The target was a bacterial HicB family protein.

Target sequence: MLVKAEAYYDGKFWCARGIGADFFTQGRTLDELLRNAKEAAGLHFAGSRPRGKALTLLLLSETEVPRGKTAAG

Starting nanobody, numbered sequentially along the chain: EVQLLESGGGEVQPGGSLRLSCAASGFTISEYAMSWYRQAPGKQREWVSTITYRGRPFYAESVKGRFTISRDNAKNTLYLQMSSLRAEDTAVYYCAAYGYEDDSSPPKYYWGQGTLVTVKP

All structures and binding outcomes described here were predicted by computation, not measured.

## Y53W and R56M

This pair of CDR2 mutations was predicted to be deleterious and was dropped. In the parent sequence, Y53 lay against target K12 and F13, and R56 against target Y8. The mutant could not be placed reliably on the target, leaving the cause unclear.

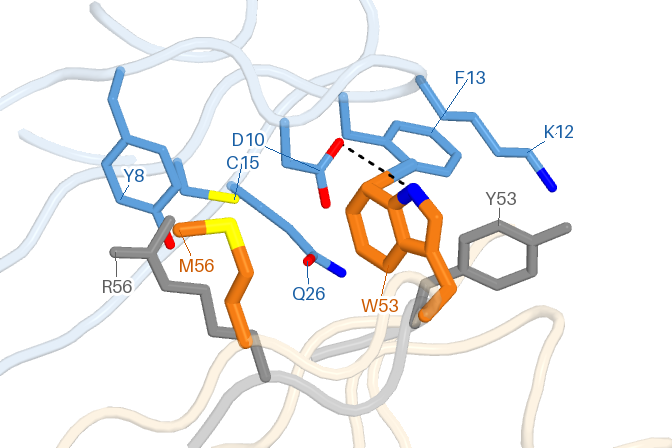
Y53W and R56M near target Y8, D10, K12 and F13, with old side chains gray, new ones orange and target residues blue. In every panel, a dashed line is a polar contact in that particular model; the text follows the consensus of the predictions, so the two can differ.

## F58E

F58E, in CDR2, was predicted to be strongly beneficial, and the mutant became the parent sequence. The phenylalanine had rested against target Y8, R17 and F24. Glutamate kept those contacts while adding a hydrogen bond to Y8 and a salt bridge with R17. The gain probably came from satisfying polar groups that a phenyl ring could only cover.

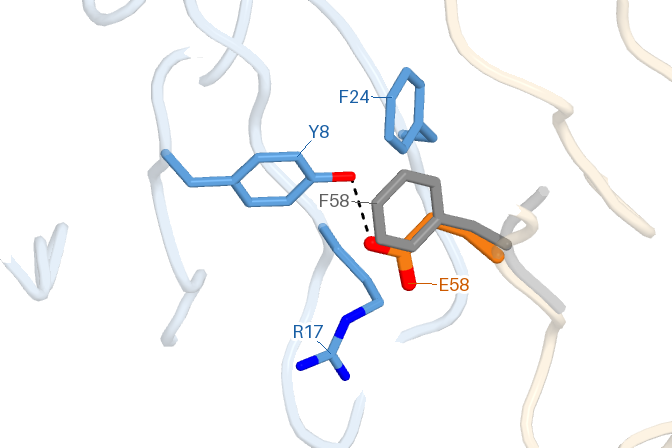
F58E beside target Y8, R17 and F24.

## R54K

The conservative CDR2 mutation R54K was predicted to be neutral and was not kept. Arginine had hydrogen-bonded to the backbone of target D10, whereas lysine simply leaned on that residue, suggesting that the bond was worth little.

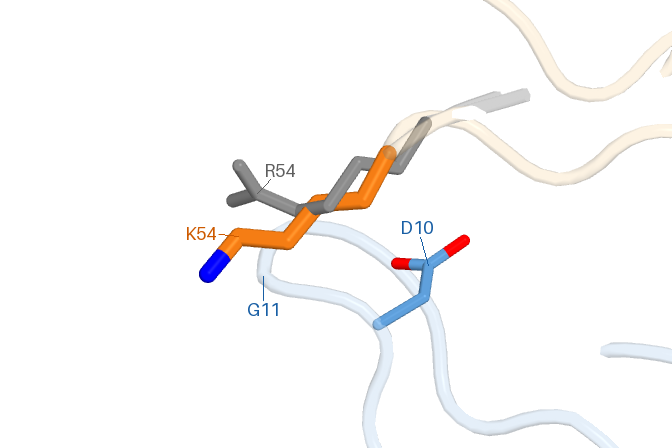
R54K beside target D10 and G11.

## R54D and Y100L

Together, R54D and the CDR3 mutation Y100L were predicted to be beneficial, and both were carried forward. D54 touched target D10 without arginine's hydrogen bond. L100 made no lasting contact, giving up tyrosine's packing against target F13, R28 and E32 and its hydrogen bonds to E32 and the R28 backbone. Binder E31 also lost a salt bridge with target K12.

In exchange, binder Y32 and Y98 reached target F13, and binder Y53 reached target D10. Removing the bulky ring may have let its neighbors settle closer, although neither mutation was tested alone.

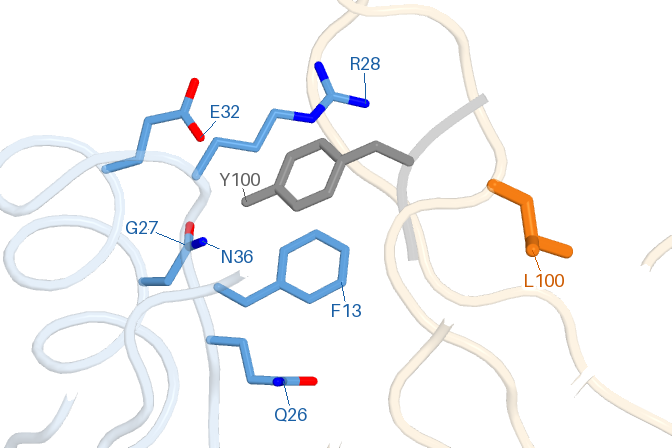
Y100L near target F13, R28 and E32.

## E31R and Y53N

Combining E31R in CDR1 with Y53N was predicted to be strongly deleterious. In the parent sequence, the backbones of E31 and Y53 hydrogen-bonded to target K12 and D10, respectively, and the tyrosine covered target D10, G11 and K12. No dependable pose emerged for the mutant. Losing the ring or bringing a positive charge near target K12 could have contributed.

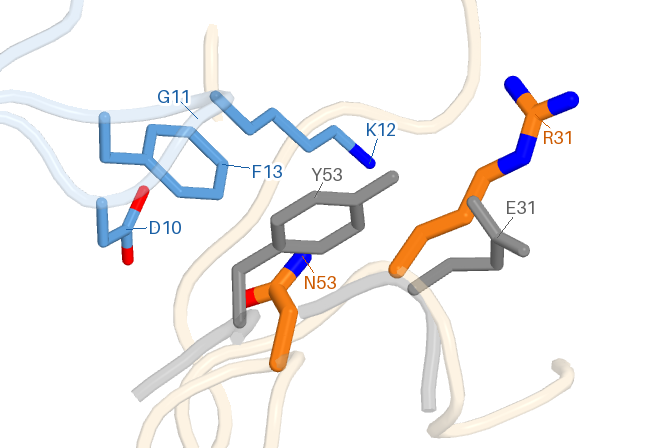
E31R and Y53N, overlaid on the parent pose, near target D10, G11, K12 and F13.

## E31H and A33N

The CDR1 pair E31H and A33N was predicted to be neutral and was set aside. H31 preserved the backbone hydrogen bond to target K12. Where A33 had only grazed target Q26, asparagine hydrogen-bonded to target D10 and met F13. Losses elsewhere, including hydrogen bonds from binder Y98 and E101 to target Q26 and R28, may have offset these gains.

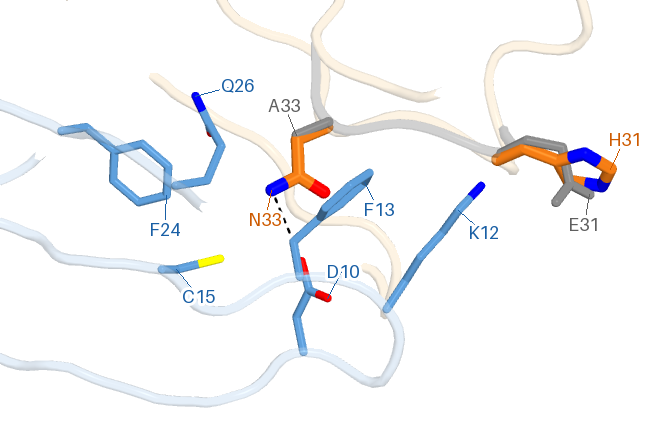
E31H and A33N near target D10, K12, F13 and Q26.

## T52Y

T52Y, in CDR2, was predicted to be neutral, so threonine stayed. Tyrosine extended the existing contact with target Y8 and D10 to C15 and F24. However, binder R56 lost its salt bridge with target E6, and binder E58 its hydrogen bond to target Y8, so the extra packing apparently came at its neighbors' expense.

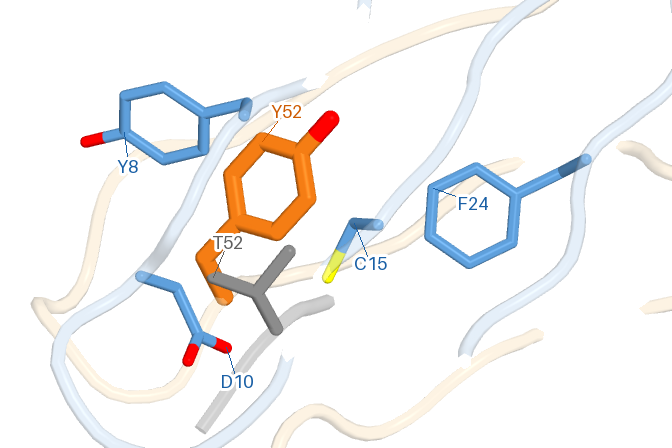
T52Y among target Y8, D10, C15 and F24.

## E31D

Shortening the acidic side chain with E31D was predicted to be neutral, and the parent sequence stood. The hydrogen bond to target K12 survived, as expected for one made through the binder's backbone.

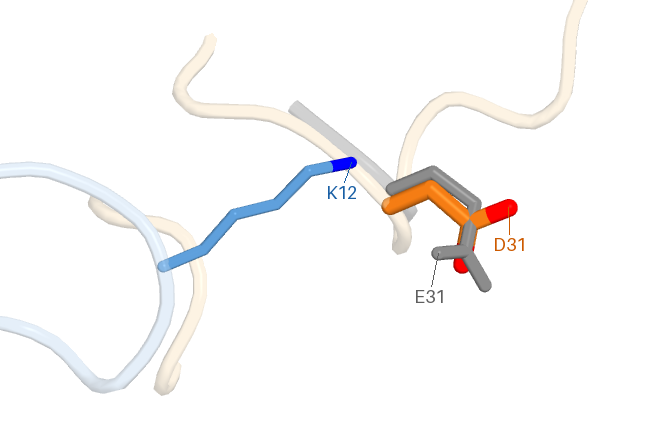
E31D beside target K12.

## Y32Q

The prediction for Y32Q, in CDR1, was neutral, and it was not adopted. Tyrosine had lain against target F13, while glutamine only brushed K12 and F13. That aromatic contact therefore seemed dispensable.

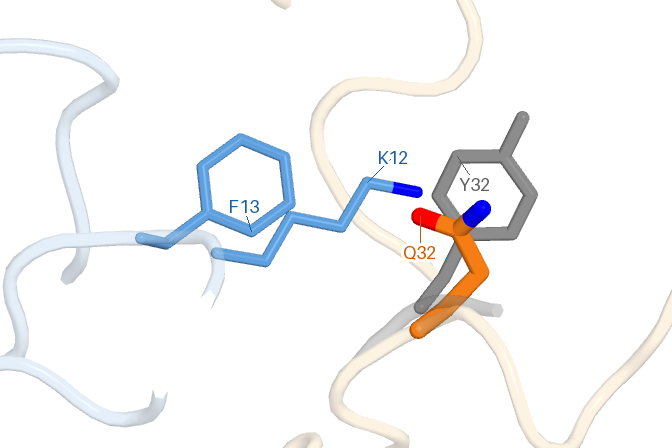
Y32Q beside target K12 and F13.

## R56G

R56G was predicted to be neutral and was not retained. Glycine gave up arginine's salt bridge with target E6 and its contact with Y8. Binder E58 also no longer sat close to the like charge of target E6, which may have compensated.

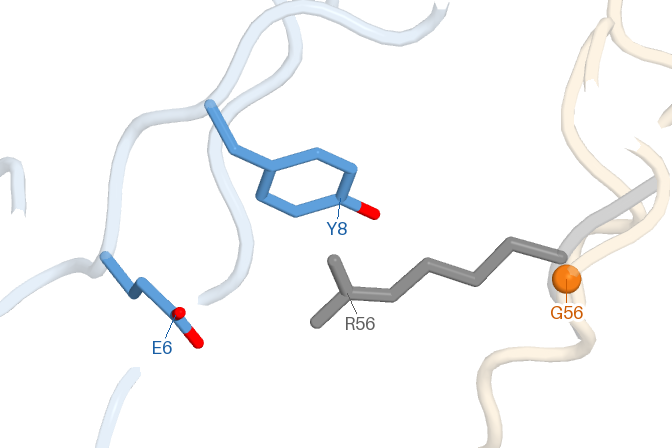
R56G near target E6 and Y8.

## Y53D

On its own, Y53D was predicted to be strongly deleterious. Tyrosine had covered the target loop of D10, G11 and K12, and the mutant had no convincing placement. Aspartate probably offered too little surface while bringing a negative charge next to target D10.

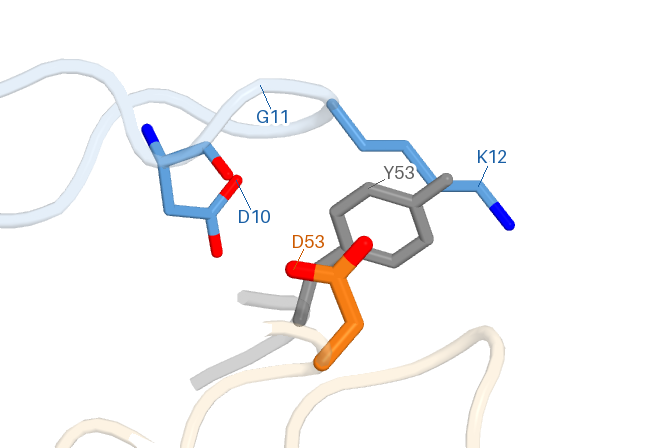
Y53D, overlaid on the parent pose, beside target D10, G11 and K12.

## Y53L and E101G

Pairing Y53L with E101G in CDR3 was predicted to be deleterious. Leucine retained the backbone hydrogen bond to target D10 and the contacts with D10 and G11, but no longer reached K12. G101 lost the backbone hydrogen bond to target R28. Either loss could have accounted for the decline.

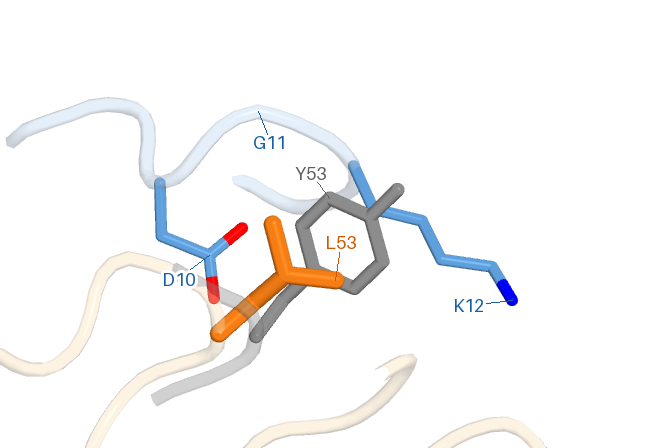
Y53L beside target D10, G11 and K12.

## D103N

Removing a CDR3 charge with D103N was predicted to be neutral, and aspartate remained. It had only skimmed target R28, and asparagine found no stable partner. Binder E101 and P107 also let go of target R28 at no evident cost.

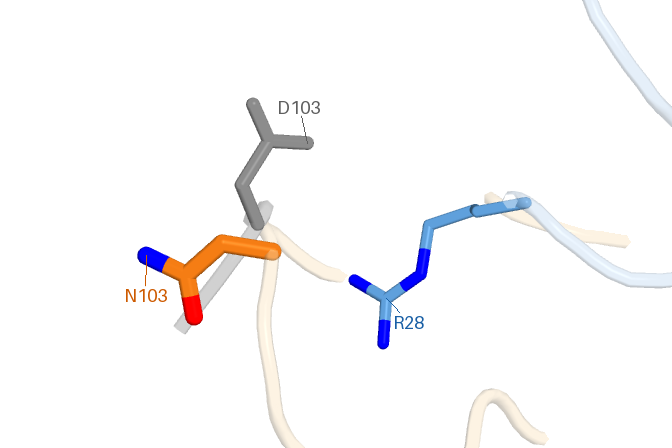
D103N near target R28.

## A33I

A33I was predicted to be strongly beneficial and entered the parent sequence. Alanine had scarcely reached target Q26, whereas isoleucine fitted against both F13 and Q26. Binder E31 regained its salt bridge with target K12, binder T52 met target C15, and the binder's G99 backbone hydrogen-bonded to target R28, although some other contacts were lost.

A branched, nonpolar side chain probably filled space that alanine left open. Asparagine had also reached target F13, in the mutant carrying E31H, without a net gain, so shape and hydrophobicity seemed to matter beyond reach.

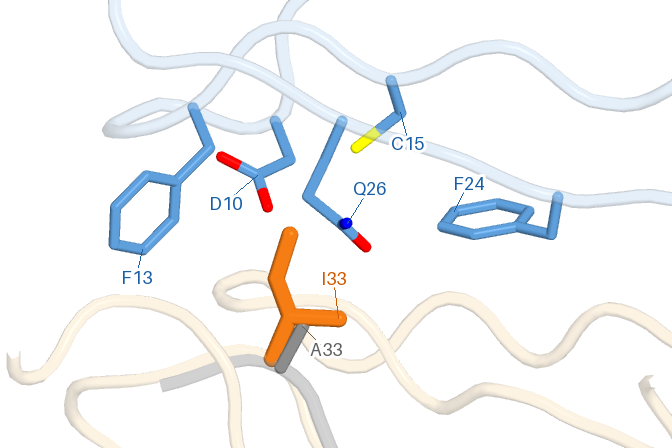
A33I near target F13, C15, F24 and Q26.

## E58W

The E58W mutation was predicted to be deleterious. Tryptophan still touched target Y8, R17 and F24 and even hydrogen-bonded to Y8, but could not form the salt bridge with R17. This pointed to charge as glutamate's main asset, though binder R56 also lost its pairing with target E6, and CDR3 lost backbone hydrogen bonds to target R28.

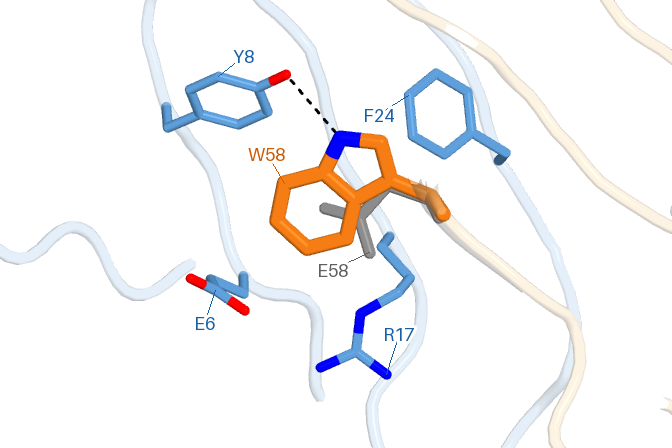
E58W among target E6, Y8, R17 and F24.

## R56Y and G99H

R56Y with the CDR3 mutation G99H was predicted to be strongly deleterious. R56 had engaged target E6 and Y8, and the G99 backbone had bonded to target R28; the mutant gave no trustworthy pose. Since R56G had been tolerated, crowding by one of the new rings seemed a likelier cause than the loss of arginine.

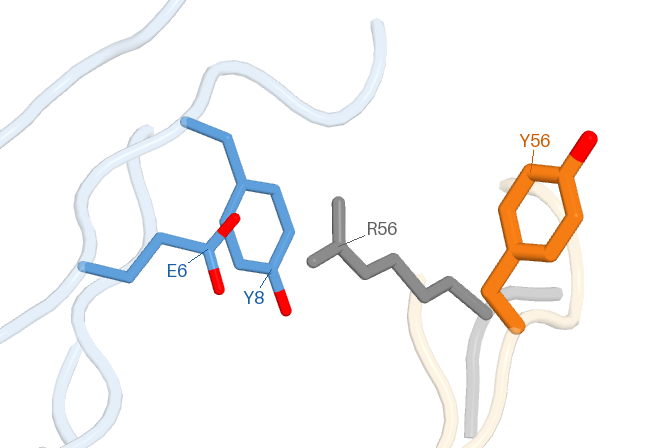
R56Y, overlaid on the parent pose, near target E6 and Y8.

## Y98Q

In CDR3, Y98Q was predicted to be strongly deleterious. Tyrosine had pressed against target F13 and Q26, while glutamine hydrogen-bonded to target T25 and the N36 backbone. The binder shifted, separating its E31 from target K12 and its I33 from target F13. The ring apparently helped hold the binder in position.

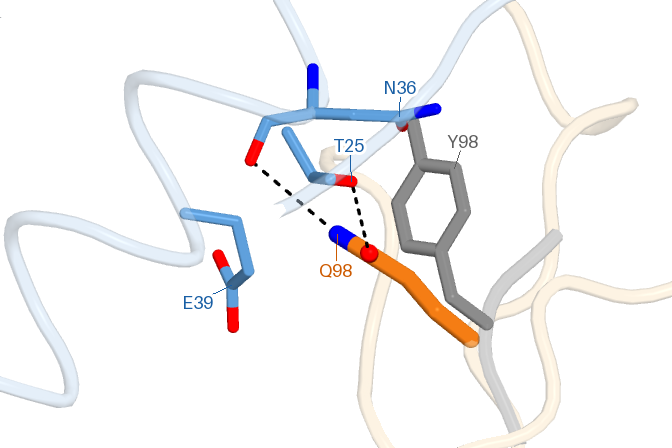
Y98Q, with the parent binder overlaid on the new pose, near target T25, N36 and E39.

## Y32E and D54Y

The combination of Y32E and D54Y was predicted to be strongly deleterious. Binder position 32 stayed at the fringe of target K12 and F13. Y54 removed a like-charge approach to target D10 and covered D10 and G11, but binder Y53 lost its packing on both. The new ring may have displaced its neighbor, though a cost from Y32E could not be excluded.

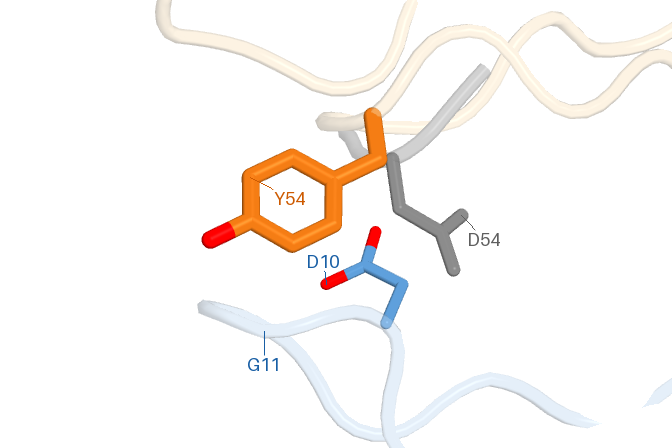
D54Y beside target D10 and G11.

## E58I and P107S

E58I together with P107S in CDR3 was predicted to be deleterious. Isoleucine stayed against target Y8, R17 and F24 but lacked glutamate's hydrogen bond and salt bridge, while serine lost proline's contact with target N36. A new salt bridge from binder E61 to target R17 apparently did not make up the difference. The result fitted a preference for glutamate at 58 without isolating it.

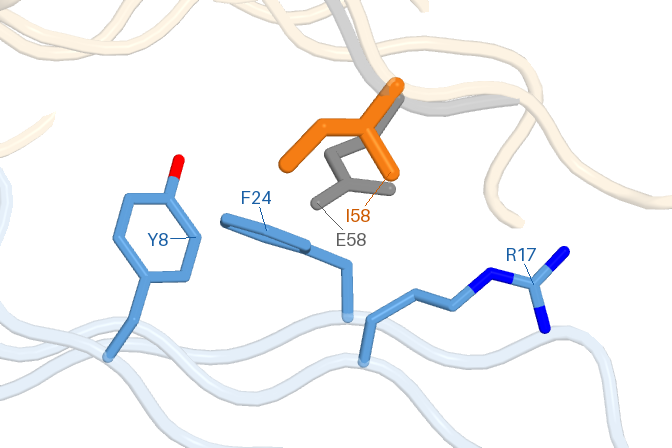
E58I beside target Y8, R17 and F24.

## The preferred design and what the target wants

The best design carried A33I, R54D, F58E and Y100L, which together were predicted to be strongly beneficial relative to the start. Its interface was modelled with confidence.

Final sequence: EVQLLESGGGEVQPGGSLRLSCAASGFTISEYIMSWYRQAPGKQREWVSTITYDGRPEYAESVKGRFTISRDNAKNTLYLQMSSLRAEDTAVYYCAAYGLEDDSSPPKYYWGQGTLVTVKP

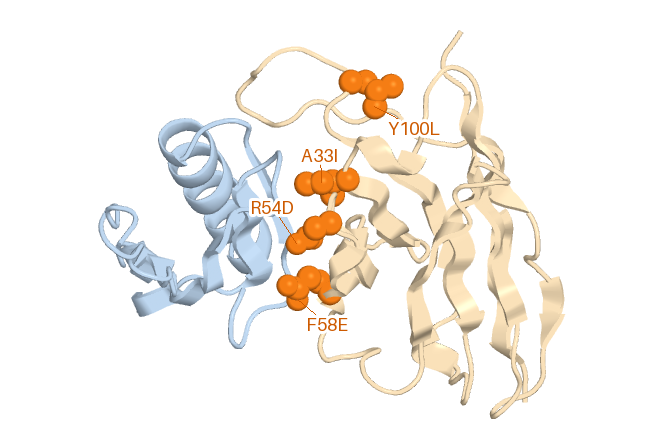
The final complex, with the target pale blue, the binder pale orange and side chains that differ from the start as orange spheres.

The predictions favored glutamate at binder position 58, pairing with target R17 and Y8, and a branched hydrophobic residue at 33, against target F13 and Q26. They also favored keeping tyrosine at 98 on that same patch and at 53 across the target's D10 to K12 loop. D54 and L100 were supported only as a pair, and glycine remained the safer choice at 99. Binder positions 31, 32, 52, 56 and 103 each tolerated a single mutation without gain.

The changes to avoid were uncharged replacements for binder E58, smaller polar residues in place of Y53 or Y98 and, less certainly, new rings at 54, 56 or 99. Added contacts did not by themselves improve predicted binding, particularly when neighboring residues lost theirs.